# Designing a minibinder for a YadA-like protein

The target is a YadA-like family protein from Serratia symbiotica.

Target sequence: MARRDGDAATLKSANDYTNWRVDALNIDTADTLRQSQTYTDTRANEARYYTDSKFSQLNTRIERAEKRLHAGIAGVAAMASIPYVASNRFSYGVAVGNYQSANALAGGIQYKTSPNTTIRLNVSLDSSHNAALAVGVGGGW

Starting binder: DDSDERERLALITIIKIVRLAKANLEKQGASPETLKLFEDLADKAEDALKDPSSIDDAIEAGIKIVQHIQQ

Here is the predicted structure of the unmutated complex.
Amino acid sequence: MARRDGDAATLKSANDYTNWRVDALNIDTADTLRQSQTYTDTRANEARYYTDSKFSQLNTRIERAEKRLHAGIAGVAAMASIPYVASNRFSYGVAVGNYQSANALAGGIQYKTSPNTTIRLNVSLDSSHNAALAVGVGGGW
Amino acid sequence: DDSDERERLALITIIKIVRLAKANLEKQGASPETLKLFEDLADKAEDALKDPSSIDDAIEAGIKIVQHIQQ
């Protein structure tokens, strides 16, 4: 009788302890999962924010570069359009250029150092506020 | 730096060319309207030596000259 009552009490205590430990593991597992999910979400949000920030920065740099390229092309077009007077020893001119939404103003001088040799200096200013310089020499026989 | 010096050289060059052009046009009897357009371009380019934002005004003045010639 006393051994059976002791055995029954021992079994109940063992079952209660087992149930308590299973409940604690379930709570700890759920908390661990929640912490892991929060950590993962935080890392994913940080990566998305970083990626969006870099994409925006690259887009801005590409747009700026495109505008500068269009403006430079307008500058080259303006310099190429200067209507020099070939018959004079010294000649000069101004021109404008347009490419896409960009504009430029050019000016230049041309000087014949001899009947067979000419030098030329061209400059431009564009709508992106850049300047270009070009020099040339030409000759014939 | 080199960019600012390049802008200054370009502006000075354009100012000198435009004023030379105005003087020659005046000798040829160009209209007061034409002479004013060249003077405006020179003045805007001089303003840009002090304030680079005036480069846009100089470019616009150059465009006005082309539009006037095309009339």

Nothing here was measured: every structure and every effect on binding is a computer prediction.

## Around the target's Tyr92 and His129

Step 1. What happens if we change the binder's isoleucine 17 to leucine, leucine 20 to tyrosine and isoleucine 55 to arginine?

Result: Computed binding drops sharply, so the starting design remains the reference, our best so far. Originally, Ile17 and Leu20 lie against target Tyr92, and Ile55 against target Leu125 and His129. The variant cannot be placed reliably, leaving the cause unclear.

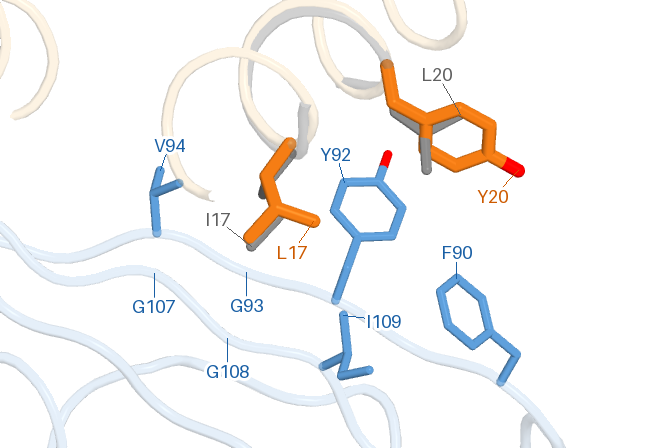
Isoleucine 17 to leucine and leucine 20 to tyrosine near target Tyr92, with old side chains gray, new ones orange and target residues blue. In every panel, a dashed line is a polar contact in that particular model; the discussion ignores those that don't recur across predictions.

Step 2. What about serine 3 to asparagine, isoleucine 17 to asparagine and valine 66 to arginine?

Result: Computed binding goes up, and all three changes enter the reference. Unlike serine, Asn3 hydrogen-bonds to the target backbone at His129 and Ala131. Asn17 still meets target Tyr92 and adds bonds to the backbone of Gly93 and Gly108, where the absence of side chains plausibly lets an amide approach. Arg66 only grazes target Val96, which valine rested against. The asparagines look responsible, but neither is tested alone.

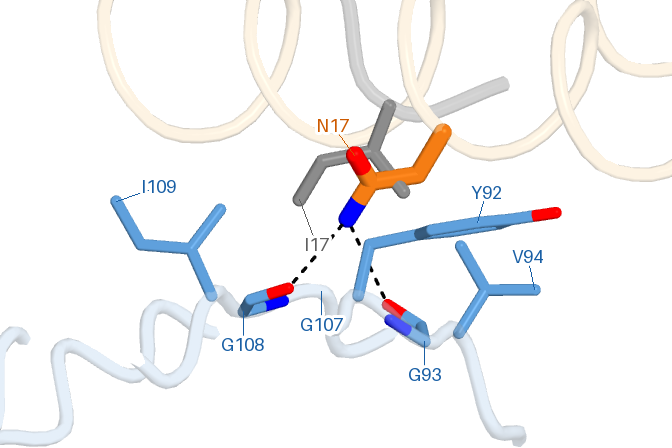
Isoleucine 17 to asparagine beside target Tyr92, Gly93 and Gly108.

Step 3. How does the binder fare with asparagine 3 to aspartate, arginine 6 to leucine and glutamate 60 to aspartate?

Result: Computed binding holds level, and the reference stays. Asp3 loses asparagine's backbone bonds, while Leu6 trades arginine's bond to target Ala131 for nonpolar contact from Ala131 to Leu133, perhaps compensating. Position 60 has no lasting contact either way.

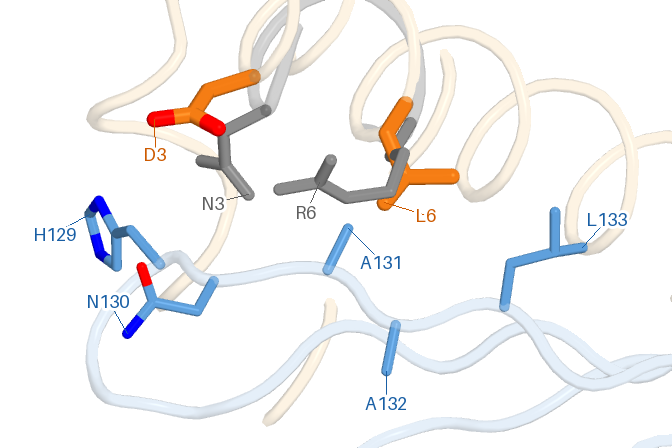
Arginine 6 to leucine and asparagine 3 to aspartate along target His129 to Leu133.

Step 4. What follows from arginine 6 to tyrosine, asparagine 17 to aspartate and glycine 62 to valine?

Result: These changes are expected to reduce affinity greatly. Val62 gains contact with target Val96 and Leu105, but Tyr6 loses the bond to target Ala131. Asp17 keeps the bond to target Gly108 and loses Gly93, possibly because a carboxylate, unlike an amide, cannot donate hydrogen bonds.

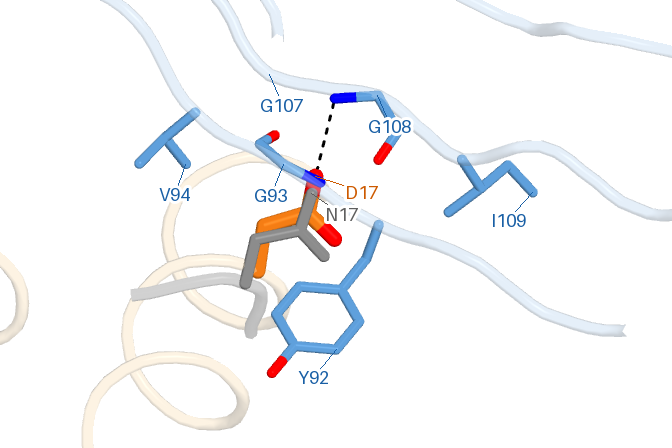
Asparagine 17 to aspartate near target Gly93 and Gly108.

## The strands bearing target Leu105 and Leu125

Step 5. Where do asparagine 3 to glutamate, glutamate 7 to tryptophan and alanine 58 to isoleucine take us?

Result: Computed binding goes far down. Trp7 spreads over target Leu125, His129 and Asn130, and Ile58 reaches target Leu105. However, Glu3 and Arg6 lack the reference's bonds to the target backbone, and the added bulk apparently cannot compensate.

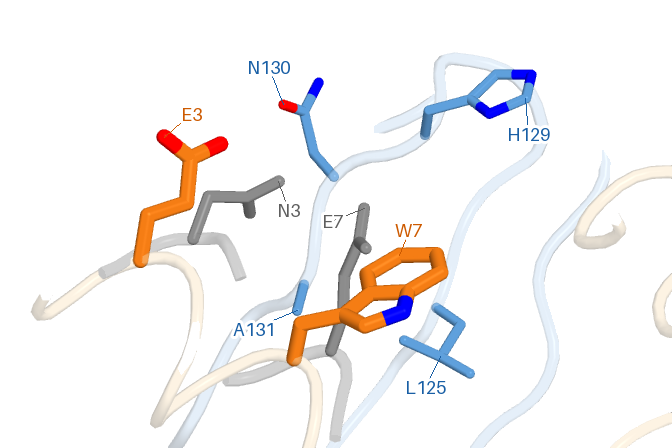
Glutamate 7 to tryptophan and asparagine 3 to glutamate near target Leu125 and His129.

Step 6. What would you expect of alanine 10 to leucine, alanine 21 to isoleucine and alanine 58 to methionine?

Result: Computed binding goes down. Each larger side chain touches more of the target: Leu10 adds Ala106 and Ser124, Ile21 meets Tyr92, and Met58 meets Leu105. Yet the binder's Arg6, Leu11 and Thr13 lose contacts, suggesting that the bulk shifts the first helix.

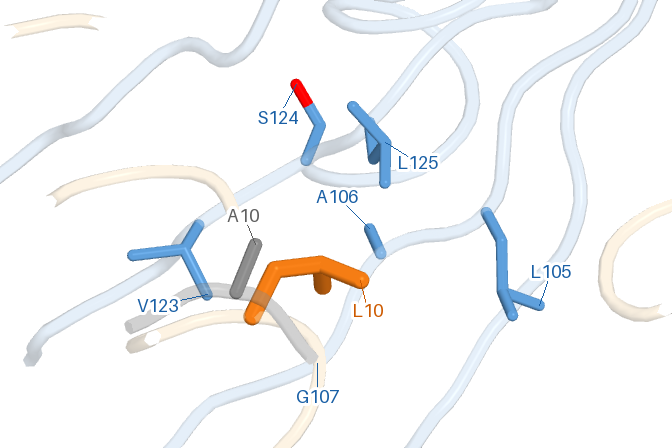
Alanine 10 to leucine among target Ala106, Val123 and Leu125.

Step 7. And asparagine 3 to serine, threonine 13 to isoleucine and asparagine 17 to proline?

Result: A large reduction in affinity is expected. Both asparagines' bonds to the target backbone disappear, and Ile13 keeps target Val123 but loses Gly107. Proline, lacking a backbone amide hydrogen, may also distort the first helix.

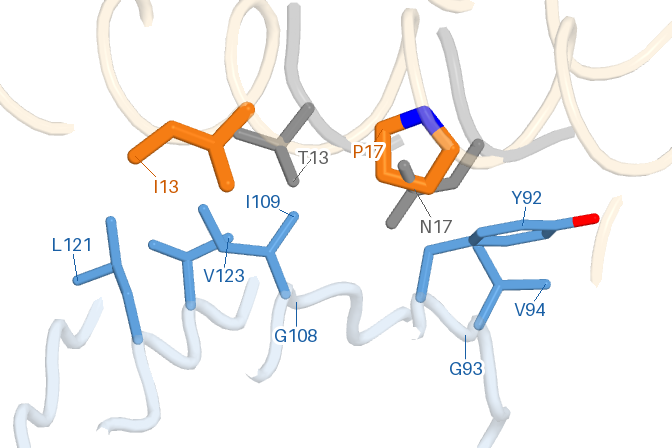
Asparagine 17 to proline and threonine 13 to isoleucine near target Tyr92 and Val123.

Step 8. What comes of asparagine 3 to tyrosine, leucine 11 to phenylalanine and alanine 58 to asparagine?

Result: Computed binding falls steeply. Aromatic rings replace the amide bonded to target His129 and Ala131 and the leucine resting on target Leu125. Without a dependable model of the complex, we cannot say which matters.

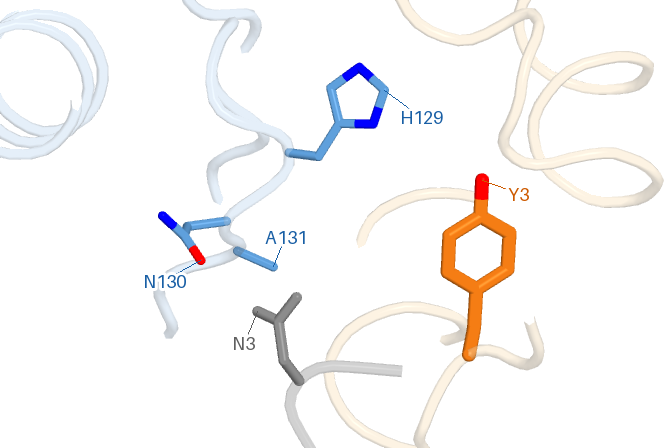
Asparagine 3 to tyrosine, overlaid on the reference pose near target His129 and Ala131.

Step 9. How about leucine 9 to isoleucine, leucine 20 to alanine and glycine 62 to lysine?

Result: This set is expected to reduce affinity severely, and its placement is uncertain. In the reference, Leu9 touches target Val123 and Leu20 touches target Tyr92. Gly62 lies near target Val96 and Leu105, a nonpolar patch that may suit a long, charged lysine poorly.

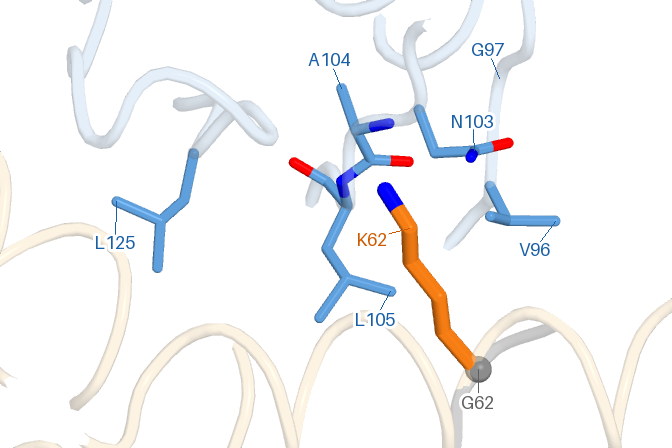
Glycine 62 to lysine, overlaid on the reference pose near target Val96 and Leu105.

Step 10. What if we change glutamate 7 to histidine, alanine 10 to glutamine and isoleucine 63 to valine?

Result: Computed binding goes down heavily, and no trustworthy arrangement emerges. Ala10 sits against target Val123 and Leu125, where a larger, polar glutamine may fit badly. Glu7, on target Leu125, and Ile63, on target Asn103, could matter too.

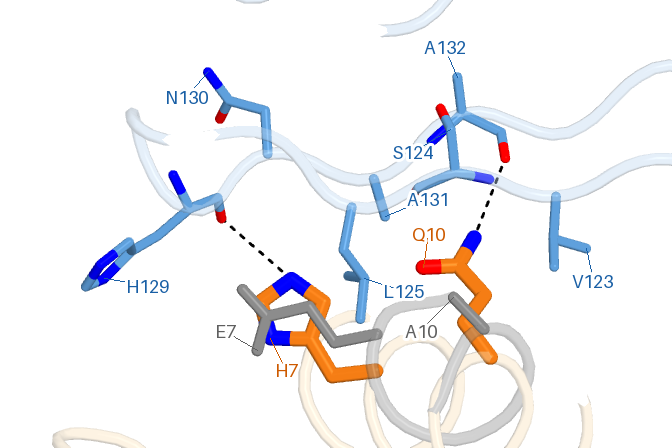
Alanine 10 to glutamine and glutamate 7 to histidine near target Val123, Leu125 and Ala131.

Step 11. What do leucine 11 to isoleucine, isoleucine 14 to histidine and isoleucine 55 to valine do?

Result: Expected affinity is much reduced. The reference's Leu11 meets target Leu125, Ile14 meets target Leu105 and Ala106, and Ile55 meets target His129. Histidine may be too polar for its spot, but the model is too uncertain to tell.

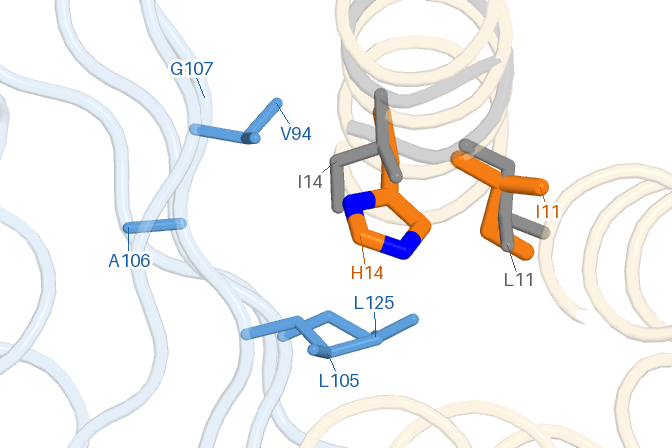
Isoleucine 14 to histidine and leucine 11 to isoleucine, overlaid on the reference pose near target Leu105 and Leu125.

Step 12. What comes of aspartate 1 to serine, glutamate 7 to isoleucine and leucine 20 to methionine?

Result: The changes are expected to enhance affinity, and this becomes the reference. Glu7 touched target Leu125 and Ala131; Ile7 keeps only Leu125, plausibly a better partner for a hydrocarbon than for a charge. Met20 stays on target Tyr92, and position 1 remains free. Asn3 gains a bond to target Asn130, while Arg6 loses its own to target Ala131. No single change can take the credit.

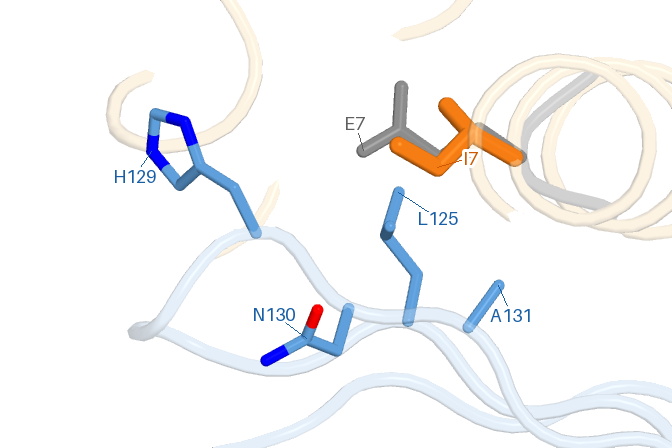
Glutamate 7 to isoleucine beside target Leu125.

## Along target Tyr92, Val94 and Val96

Step 13. How does the binder respond to isoleucine 14 to tyrosine, serine 53 to asparagine and glycine 62 to isoleucine?

Result: Computed binding plunges. Ser53 only skims target His129, whereas Ile14 and Gly62 both face target Leu105. Enlarging both may crowd that spot, though there is no reliable structure to confirm it.

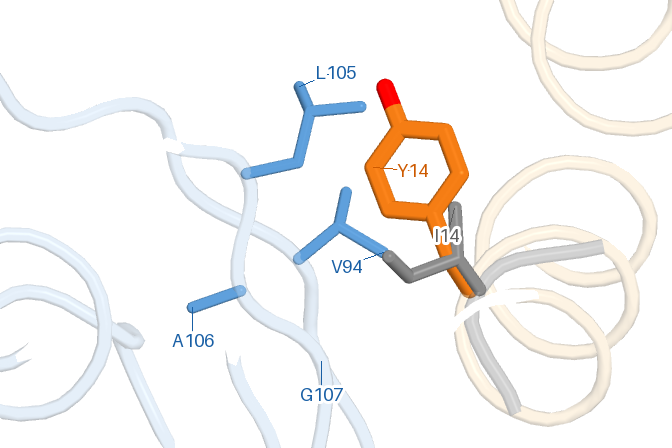
Isoleucine 14 to tyrosine, overlaid on the reference pose near target Val94 and Leu105.

Step 14. What about valine 18 to threonine, alanine 21 to isoleucine and glycine 62 to alanine?

Result: Computed binding is essentially unchanged, so the reference stands. Thr18 loosens valine's contact with target Val94, while Ile21 and Ala62 settle against target Tyr92 and Val96, respectively. Small gains and losses may cancel.

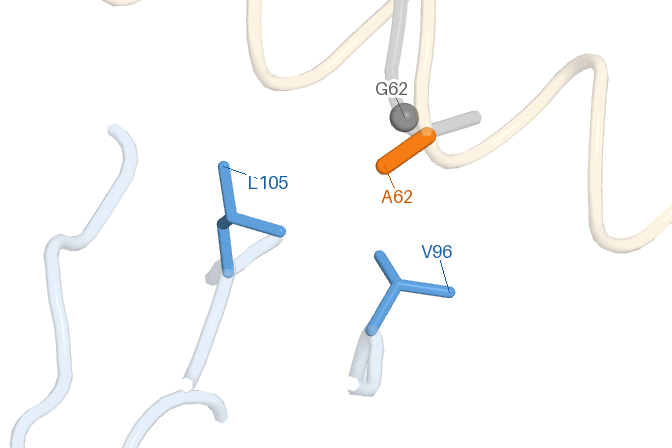
Glycine 62 to alanine beside target Val96 and Leu105.

Step 15. What happens with isoleucine 12 to leucine, lysine 16 to serine and asparagine 24 to glutamate?

Result: Expected affinity stays about the same, and nothing is kept. Positions 12 and 16 make no lasting target contact before or after. Glu24 loses asparagine's hydrogen bond to target Tyr92, suggesting that this bond contributes little.

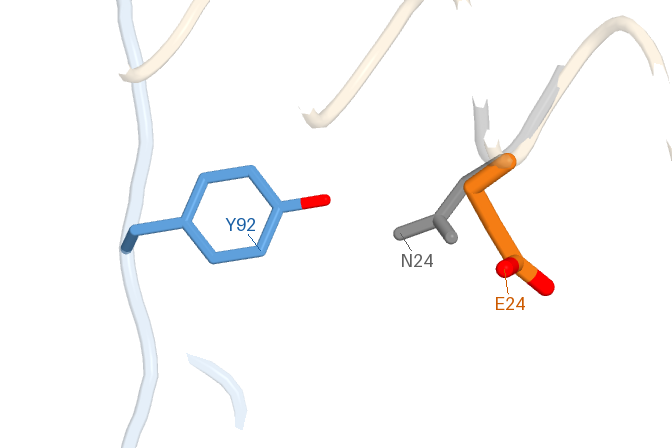
Asparagine 24 to glutamate beside target Tyr92.

## Across target Leu105, Val123 and Leu125

Step 16. Where do leucine 11 to tryptophan, alanine 58 to methionine and arginine 66 to tyrosine lead?

Result: Computed binding goes down sharply. Trp11 stays on target Leu125, Met58 reaches target Leu105 and Leu125, and Tyr66 finds no steady partner. Meanwhile, Asn3 loses its hydrogen bonds to the target, perhaps because the bulk lifts the start of the first helix.

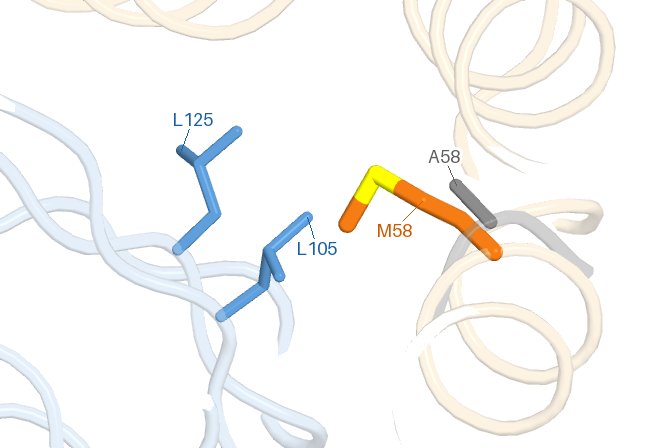
Alanine 58 to methionine near target Leu105 and Leu125.

Step 17. What would you predict for arginine 6 to leucine, threonine 13 to isoleucine and valine 18 to threonine?

Result: Computed binding hardly moves, and the reference stays. Leu6 adds contact with target Ala131 and Ala132, Ile13 retains target Gly107 and Val123, and Thr18 eases away from target Val94. Ile13 is tolerated here, which points toward the asparagine replacements as the trouble in step 7.

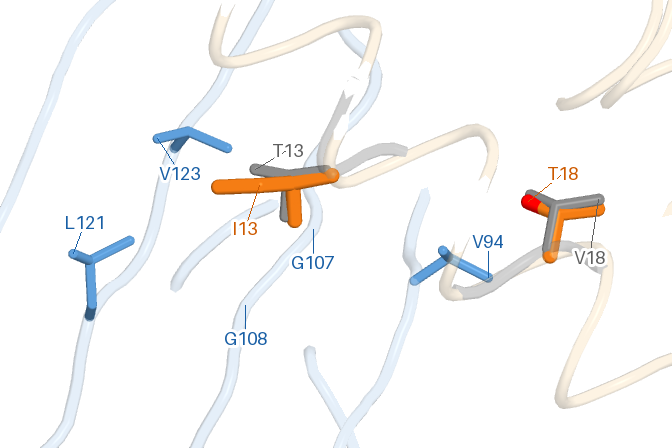
Threonine 13 to isoleucine and valine 18 to threonine near target Val94, Gly107 and Val123.

## The whole interface

The best design comes from step 12, with computed binding far above that of the start. It carries Asn3, Asn17 and Arg66 from step 2, plus Ser1, Ile7 and Met20.

Final binder: SDNDERIRLALITIIKNVRMAKANLEKQGASPETLKLFEDLADKAEDALKDPSSIDDAIEAGIKIRQHIQQ

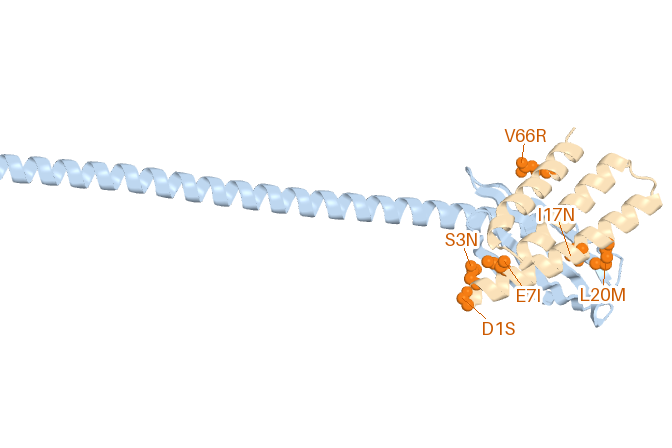
The final complex, with the target pale blue, the binder pale orange and side chains that differ from the start as orange spheres.

So what does this target want? Because changes always come in groups, each preference is an inference. The predictions favor a first helix that offers amides to the target's backbone: Asn17 at target Gly93 and Gly108, and Asn3 at target His129 and Ala131. Every replacement of Asn17 accompanies a large predicted loss, and replacing Asn3 is tolerated only with aspartate, in a design that also has Leu6.

Around these amides, the predictions favor moderately sized nonpolar side chains: Ile7 and Leu11 on target Leu125, a small Ala10 on target Val123, Ile14 on target Leu105, and methionine or leucine at 20 on target Tyr92. The binder's third helix adds Ile55 and Asp56 at target His129, Ile59 at target Leu105 and Ile63 at target Asn103.

The predictions discourage enlarging the binder's Ala10 or Ala58, going beyond alanine at 62, and placing aromatic rings at 11 or 14. In these models, extra contact from a bulky side chain often comes with lost hydrogen bonds to the target's backbone.